# Nanobody swaps at the surface of a tryptophan–tRNA ligase

The target is tryptophan–tRNA ligase from a Gracilibacteria bacterium.

Target sequence, possibly a single domain: MDDEKILLKKVKQIPTDTKTVEEPKDPDTCNVYNMCKLFLNEEENQSLRSRYQAGGLSYKEAKDYLYEKLLAFLKPIQEKYASIKDQEIVDLLKKNSEKVNAISEKKIAEVYKKVGFSL

Starting nanobody, numbered sequentially along the chain: EVQLVESGGGLVQAGGSLRLSCAASGRTSSIKEMGWFRQAPGKERTFVARINWDSDSTYYADSVKGRFTISRDNAKNTVYLQMNSLKPEDTAIYYCAALVRISPSIPDYYWGQGTQVTVSS

In silico complex, binder last:
């Protein structure tokens, strides 16, 4: 929805260096790679590093991959939130508030910090 | 869904030559590129060469330019690495890689089991 469009726009704005599609790229200094890494197992991580090293991976492709991973992570959270009516949200916040919210906010804040968002 | 089988590794003296082969099977119509990586003992796997499956454009790591040649045989879904003027530094396990789509957003590599190349001085 609108949140998905905003997220895509923010991912597209992540700064990268000016290396061309064909040039080898350094994953360790790339914010896009370091964000992807949060969602990858060791085998996936090694393969993405290999793609950076070999060249032929555009930063657009890398950003599209990050967006896919971010959507997959956020979608179950958004579905749970959307299914709760406004009054249930208010009641939940009063009763269970800081611990549950802090866990969710911590994970989201880590993601947003790496893309340059603030909550 | 793509299987890769390397062959042609072995022991060779410095200055010699070897030709590696990698046969792809399975859903080979989804292959976008094939290539070779190598891993020396105690080191991270590093890029050697790649070839685009449609255009036959090639790209090489600087350390092998002029000595190694990647080529393909469309009829057999096979890629080759001709390795000339081999040096002891070329000693490694050589892995075949096929770049295929494994997610909606990005192609990624399927890997072979690797073949040992040993260059004695």
């Amino acid at each position: 929805m609108d949140d998905e469009k905003i997220l895509l726009k923010k991912v597209k704005q992540i700064p990268t260096d000016t290396k061309t599609v064909e040039e080898p790229k350094d994953p360790d200094t790339c914010n896009v790679y370091n964000m992807c890494k949060l969602f990858l197992n060791e085998e996936e991580n090694q393969s993405l590093r290999s793609r950076y090293q070999a060249g032929g991976l555009s930063y657009k492709e890398a950003k599209d991959y990050l967006y896919e991973k971010l959507l997959a992570f956020l979608k179950p959270i958004q579905e749970k939130y959307a299914s709760i009516k406004d009054q249930e949200i208010v009641d939940l916040l009063k009763k269970n508030s800081e611990k549950v919210n802090a866990i969710s906010e911590k994970k989201i804040a880590e993601v947003y910090k790496k893309v340059g968002f603030s909550l | 869904e793509v299987q890769l089988v390397e062959s042609g590794g072995g022991l060779v003296q410095a200055g010699g030559s070897l030709r590696l082969s990698c046969a792809a099977s399975g859903r080979t119509s989804s292959i976008k590129e094939m290539g070779w990586f190598r891993q020396a003992p105690g080191k991270e796997r590093t890029f050697v060469a790649r070839i685009n499956w449609d255009s036959d454009s090639t790209y090489y790591a600087d350390s092998v330019k002029g000595r190694f040649t990647i080529s393909r045989d469309n009829a057999k879904n096979t890629v080759y690495l001709q390795m000339n003027s081999l040096k002891p530094e070329d000693t490694a396990i050589y892995y075949c890689a096929a770049l295929v789509r494994i997610s909606p957003s990005i192609p990624d590599y399927y890997w072979g089991q690797g073949t040992q190349v040993t260059v004695s001085s």

All structures here, and all judgments of whether a swap strengthens, weakens or preserves binding, are computed rather than measured.

## The binder's Arg50 and CDR3 loop

Q: Binder Arg50, in CDR2, forms a salt bridge with target Glu22, lies against Ala54 and hydrogen-bonds to its backbone. After swapping arginine 50 to proline, how well does the nanobody bind?

A: Probably far less well, and no reliable pose emerges. Proline offers neither the charge nor the hydrogen-bond donors, and may also distort the backbone. The starting design remains the current lead.

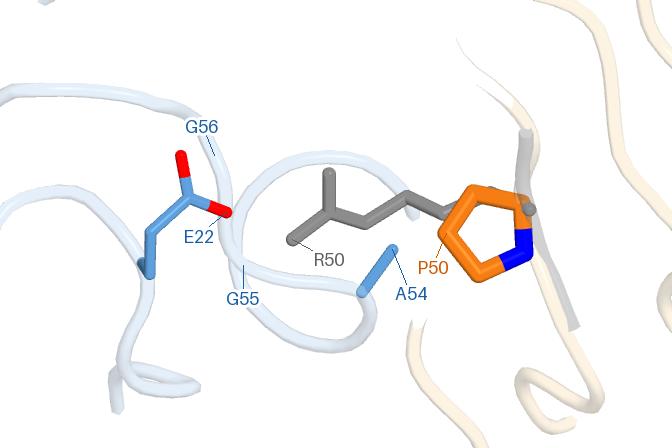
Arginine 50 to proline, overlaid on the earlier pose near target Glu22 and Ala54, with the old side chain gray, the new one orange and target residues blue. Each close-up shows one of several predicted models, with close polar atoms joined by dashes; the text counts only contacts that most of the models share.

Q: Ser103, in CDR3, has no lasting contact with the target. After serine 103 to asparagine, does the binder bind more or less avidly?

A: Apparently neither; predicted binding is about the same. Asn103 also stays clear of the target, which likely explains the indifference. The swap is not kept.

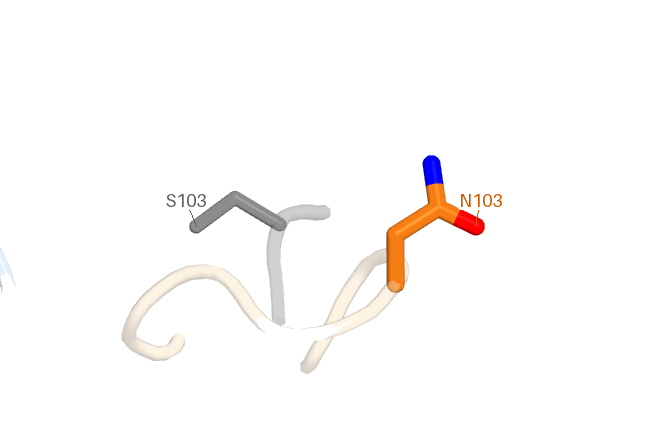
Serine 103 to asparagine, with the old binder overlaid on the new pose and no target residue in range.

Q: In CDR3, Leu99 rests on target Arg51 and Ile106 on target Tyr65. Where does a variant with leucine 99 to glutamine and isoleucine 106 to valine stand against the current lead?

A: Far behind in predicted binding, with no dependable pose. One swap makes a greasy contact polar and the other shortens one, so either or both could be responsible.

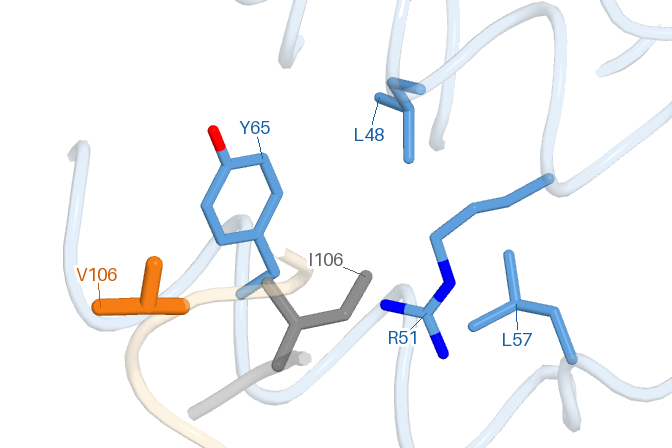
Isoleucine 106 to valine, with target Leu48, Arg51, Leu57 and Tyr65.

Q: Tyr109, in CDR3, lies against target Ser50 and Arg51. How well does the nanobody bind after tyrosine 109 to phenylalanine?

A: Probably much less well; the model cannot place it with confidence. Only a hydroxyl is removed, which suggests that this group matters, although the contacts do not show why.

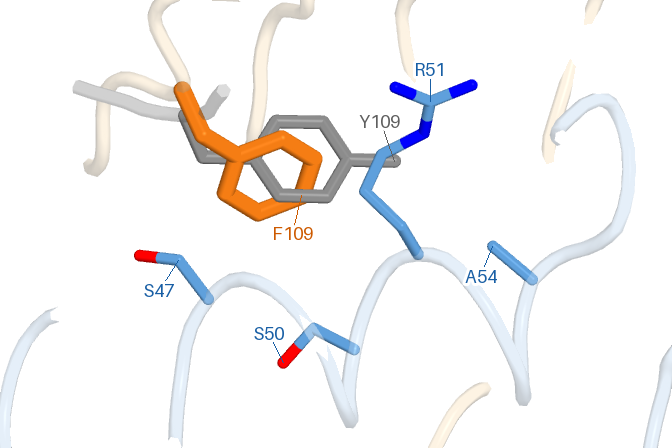
Tyrosine 109 to phenylalanine, with target Ser47, Ser50, Arg51 and Ala54.

Q: Does serine 103 to glycine, removing a CDR3 side chain with no steady target contact, make binding more or less avid?

A: Neither, the prediction suggests. Gly103 makes no lasting contact either, so in this pose the position seems to tolerate both growth and trimming. The current lead stays.

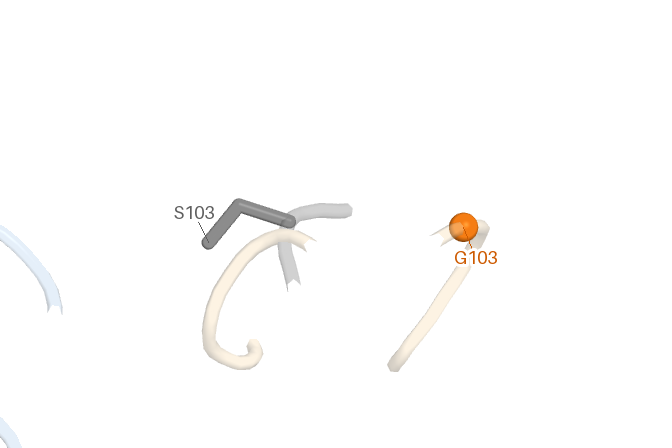
Serine 103 to glycine, with the old binder overlaid on the new pose and no target residue in range.

## CDR2 and the polar residues of CDR3

Q: Ser57 in CDR2 has no steady target contact, while Asp108 in CDR3 grazes target Ser47. Where does serine 57 to alanine with aspartate 108 to asparagine stand?

A: Ahead in predicted binding, and this variant becomes the current lead. Ala57 stays off the target, Asn108 brushes Ser47 and Tyr65, and binder Phe47 loses its backbone hydrogen bond to target Gln53. Shedding a negative charge near an acidic surface may help, but neither swap is tested alone.

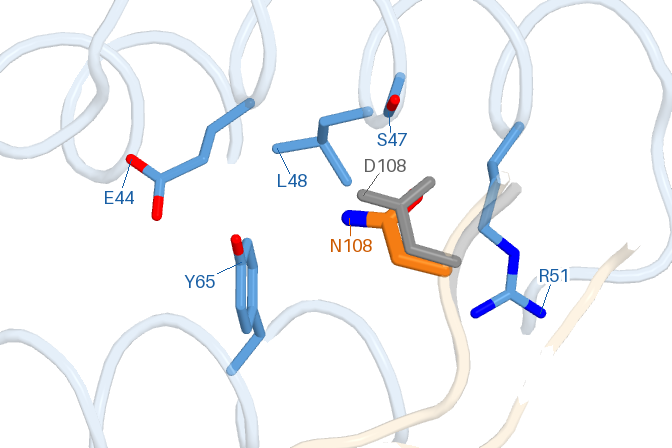
Aspartate 108 to asparagine, with target Glu44, Ser47, Arg51 and Tyr65.

Q: Ser105, in CDR3, hydrogen-bonds to Glu68 on a target helix. After serine 105 to aspartate, how well does the binder bind?

A: Probably less well. Asp105 puts a negative charge beside Glu68, likely trading a hydrogen bond for repulsion. Binder Trp111 also loses the hydrogen bond it makes to target Ser47 in the current lead.

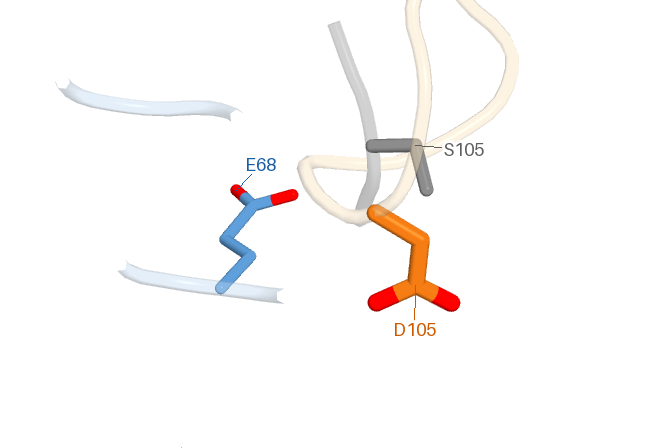
Serine 105 to aspartate, with target Glu68.

Q: Asp56, in CDR2, makes no persistent contact with the target. Is binding more or less avid after aspartate 56 to glycine?

A: Computed binding looks unchanged. Gly56 is also out of contact, so charge here seems to matter little. Asp56 is retained.

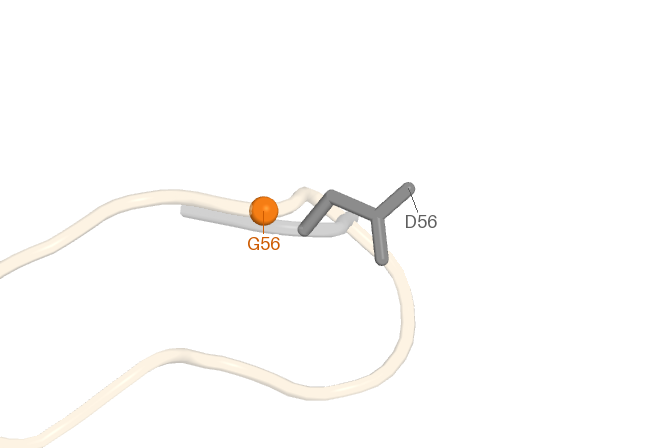
Aspartate 56 to glycine, with no target residue close enough to show.

Q: In the current lead, CDR2's Tyr59 leans on Glu22 in a target loop. Where does the tyrosine 59 to glutamine variant stand?

A: Far behind, by prediction. Gln59 only skims Glu22, while binder Phe47 comes off target Gln53 and binder Trp111 loses its bond to Ser47. The broad ring may help seat the whole nanobody.

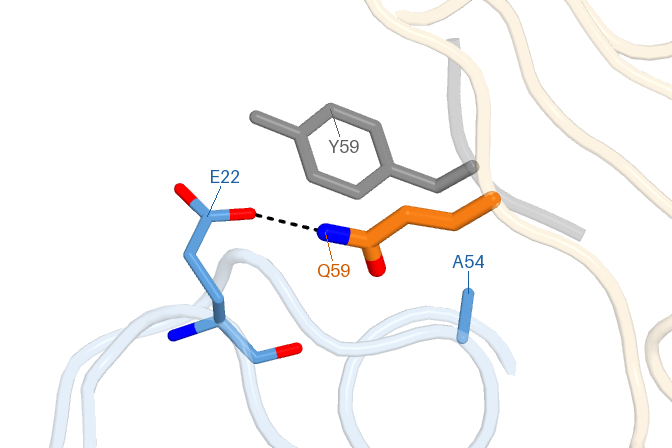
Tyrosine 59 to glutamine, with target Glu22 and Ala54.

## CDR3 along the target's Ser47 to Arg51 stretch

Q: Binder Tyr109 now covers target Ser47, Ser50 and Arg51. How well does the nanobody bind after tyrosine 109 to histidine?

A: Probably far less well. His109 keeps those contacts and adds hydrogen bonds to Ser47. Elsewhere, however, binder Arg50 loses its bond to the Ala54 backbone, Trp111 its bond to Ser47, and Phe47 its packing on Gln53. Since phenylalanine also fares poorly, the site may need tyrosine's particular combination of ring and hydroxyl.

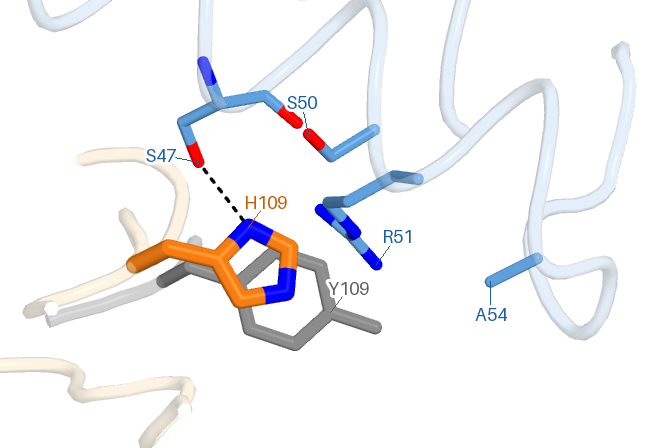
Tyrosine 109 to histidine, with target Ser47, Ser50, Arg51 and Ala54.

Q: The backbone of binder Pro107 hydrogen-bonds to target Arg51, and Tyr109 lies on the same helix. Do proline 107 to arginine and tyrosine 109 to glycine make binding more or less avid?

A: Much less avid, the model suggests, and no trustworthy pose appears. Given the other swaps at 109, losing tyrosine could suffice, so this says little about Arg107.

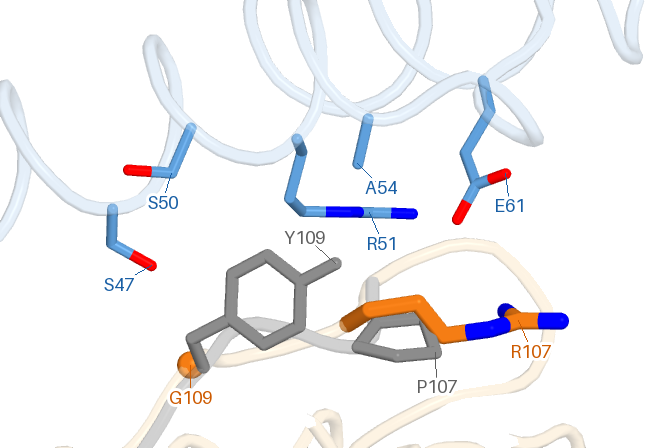
Proline 107 to arginine and tyrosine 109 to glycine, with target Ser47, Ser50, Arg51, Ala54 and Glu61.

## Facing the target's Glu22 and Glu68

Q: Binder Arg50 pairs with target Glu22 and bonds to the backbones of Ala54 and now Gly55; Ser105 bonds to target Glu68. Where does arginine 50 to leucine with serine 105 to asparagine stand?

A: Far behind in predicted binding, without a reliable pose. Leucine can make none of arginine's polar contacts, a plausible cause, though Asn105 may contribute.

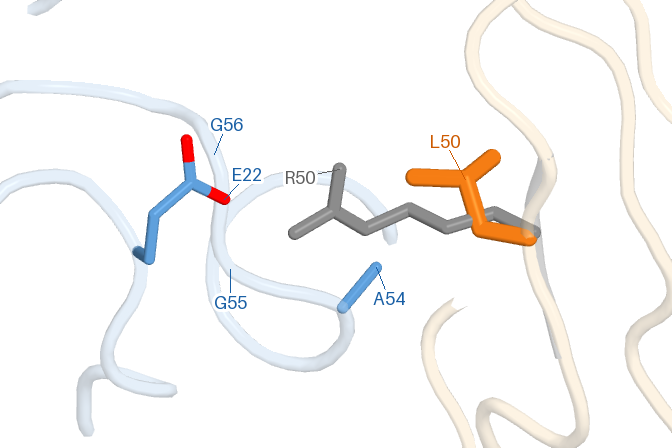
Arginine 50 to leucine, overlaid on the earlier pose near target Glu22, Ala54 and Gly55.

Q: Those same contacts are at stake in arginine 50 to phenylalanine with serine 105 to arginine. How well does this variant bind?

A: Probably far less well, and its placement is uncertain. Arg105 could in principle pair with target Glu68, but any such benefit does not appear to offset an uncharged ring at 50. The two effects cannot be separated.

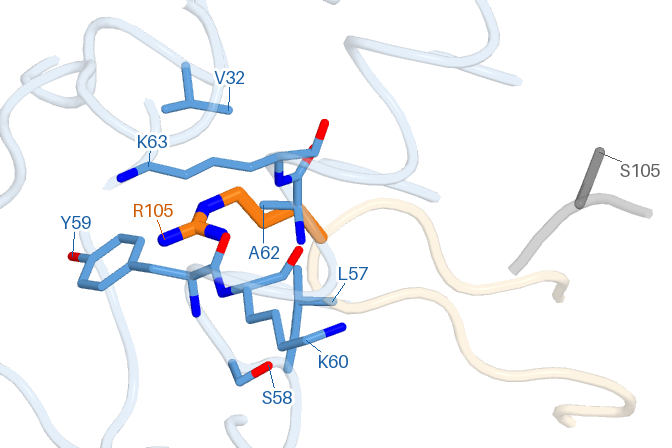
Serine 105 to arginine, overlaid on the earlier pose, with target residues including Leu57, Ser58, Tyr59 and Lys60.

Q: Binder Tyr59 rests on target Glu22, and Ser105 bonds to target Glu68. After tyrosine 59 to histidine and serine 105 to phenylalanine, is binding more or less avid?

A: Less avid, by prediction. His59 hydrogen-bonds to Glu22, while Phe105 gives up the Glu68 bond and merely brushes target Glu61. A greasy ring seems ill suited to that acidic patch, but either swap could carry the cost.

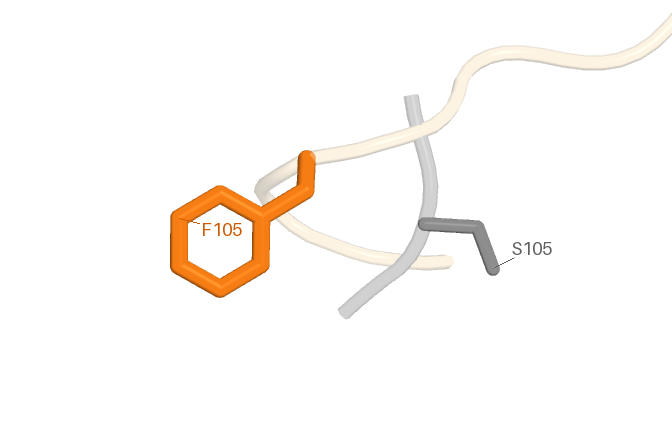
Serine 105 to phenylalanine, with the old binder overlaid on the new pose and no target residue in range.

Q: Where does arginine 50 to serine stand, altering only the binder residue that reaches target Glu22, Ala54 and Gly55?

A: Far behind the current lead in predicted binding, with no settled pose. Serine is polar, but it is uncharged and presumably too short to span these partners.

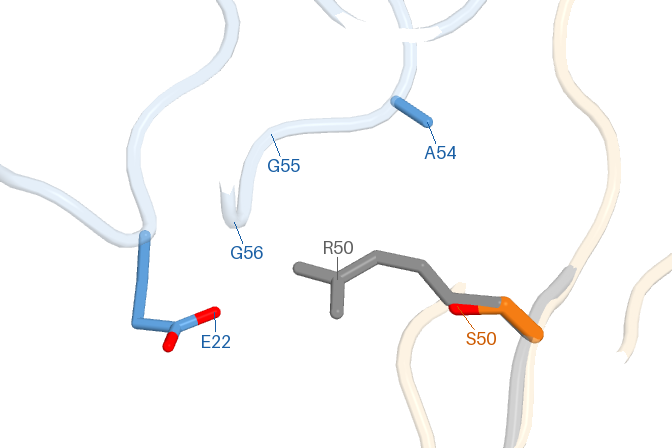
Arginine 50 to serine, overlaid on the earlier pose near target Glu22, Ala54 and Gly55.

Q: With the same salt bridge and backbone bonds in play, how well does the nanobody bind after arginine 50 to tyrosine?

A: Probably much less well; again no pose is convincing. Tyrosine has length and a donor but no charge. Every replacement at 50 points toward a need for arginine's positive tip and its several donors.

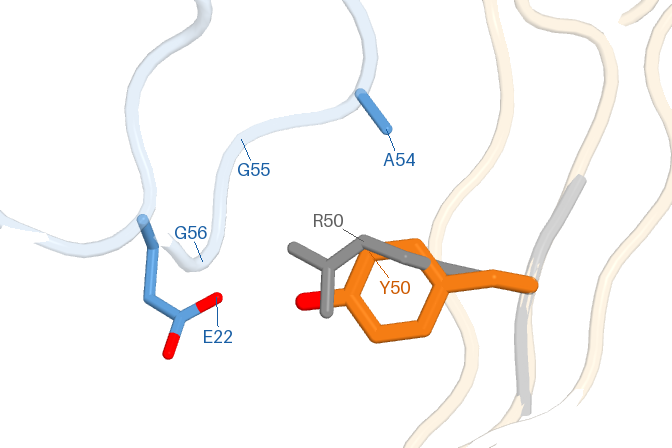
Arginine 50 to tyrosine, overlaid on the earlier pose near target Glu22, Ala54 and Gly55.

## Around the target's Arg51 and Glu61

Q: Pro107, in CDR3, meets target Arg51 through a backbone hydrogen bond. Does proline 107 to tyrosine make the binder more or less avid?

A: More avid, the model suggests, and this variant becomes the current lead. Tyr107 keeps that bond and adds a backbone bond to target Glu61, plausibly using the amide hydrogen that proline lacks. Binder Ser103 takes over from Ser105 in bonding to Glu68, and Ile106 gains packing on target Asp64. Binder Trp111 settles against Gln46 but loses its Ser47 bond.

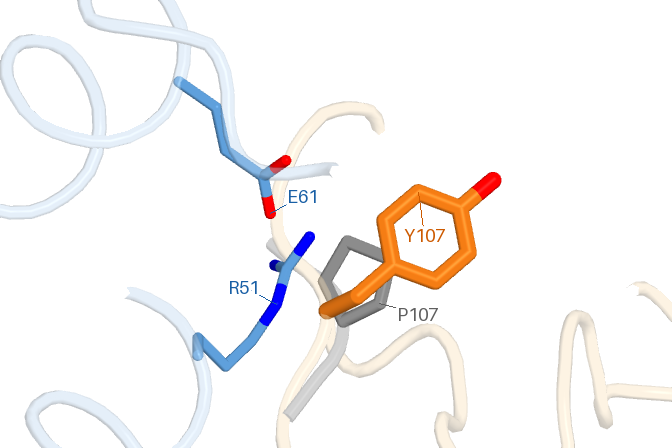
Proline 107 to tyrosine, with target Arg51 and Glu61.

Q: Binder Asn108 now lies against target Ser47 and hydrogen-bonds to it. Where does the asparagine 108 to threonine variant stand?

A: Ahead in predicted binding, making it the current lead. Thr108 hardly reaches Ser47, but binder Trp111 regains its bond to that residue and Ile106 adds packing on target Glu68. The compact, branched side chain may help by letting its neighbours sit better.

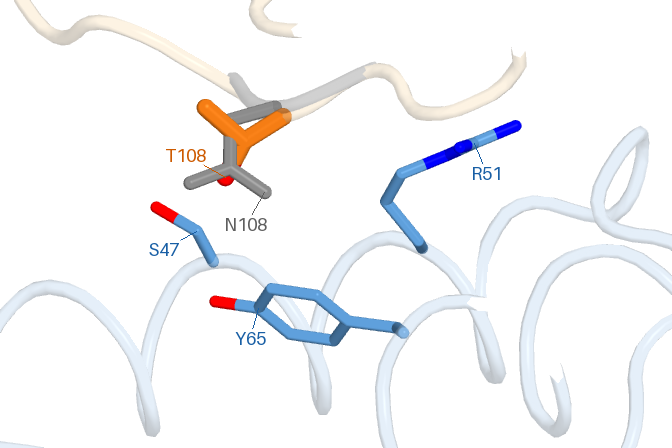
Asparagine 108 to threonine, with target Ser47, Arg51 and Tyr65.

Q: Binder Tyr59 now only grazes target Glu22, and the Tyr107 backbone bonds to target Arg51 and Glu61. How well does the nanobody bind after tyrosine 59 to serine and tyrosine 107 to glycine?

A: Probably far less well. Ser59 just brushes target Ala54, and Gly107 keeps both backbone bonds. Binder Arg101 gains a salt bridge to Glu61 and Phe47 packs against Gln53, but Ile106 comes off Asp64 and Glu68, and Ser105's hydrogen bond to Asp64 gives way to simple contact. Glycine may loosen the loop, though the earlier result with Gln59 makes losing Tyr59 suspect too.

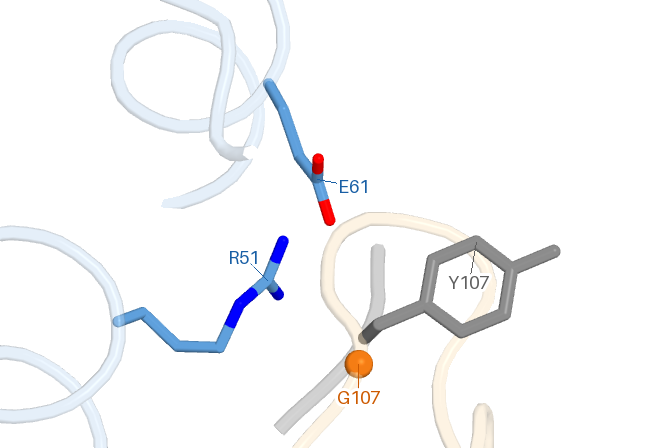
Tyrosine 107 to glycine, with target Arg51 and Glu61.

## What the target wants

The best design carries serine 57 to alanine, proline 107 to tyrosine and, by way of asparagine, aspartate 108 to threonine. It has a confidently modelled interface and is predicted to bind far better than the start.

Its sequence: EVQLVESGGGLVQAGGSLRLSCAASGRTSSIKEMGWFRQAPGKERTFVARINWDSDATYYADSVKGRFTISRDNAKNTVYLQMNSLKPEDTAIYYCAALVRISPSIYTYYWGQGTQVTVSS

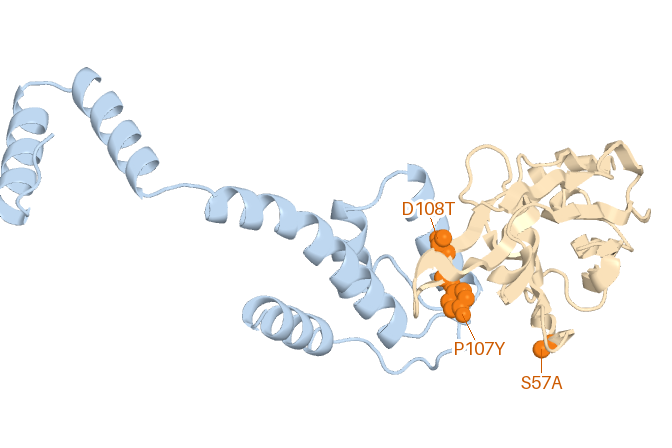
The final complex, with the target pale blue, the binder pale orange and side chains that differ from the start as orange spheres.

The predictions favor arginine at binder position 50, pairing with target Glu22 and bonding to the Ala54 backbone, and tyrosine at 109, covering target Ser47, Ser50 and Arg51. Tyr59 also appears worth keeping despite its light contact.

In CDR3, they favor tyrosine at 107, whose backbone engages target Arg51 and Glu61, and compact, neutral threonine at 108. Small hydroxyl side chains at 103 and 105 bond to target Glu68 and Asp64. Leu99 and Ile106 supply hydrophobic packing, although they are only tested together. The framework's Phe37, Glu44, Arg45, Phe47 and Trp111 complete the modelled interface, including a salt bridge from binder Glu44 to target Arg49, but are never varied.

The predictions argue against uncharged residues at 50, a negative charge at 105, and even close mimics of Tyr109. They also caution against chasing a new hydrogen bond that comes at the expense of contacts elsewhere.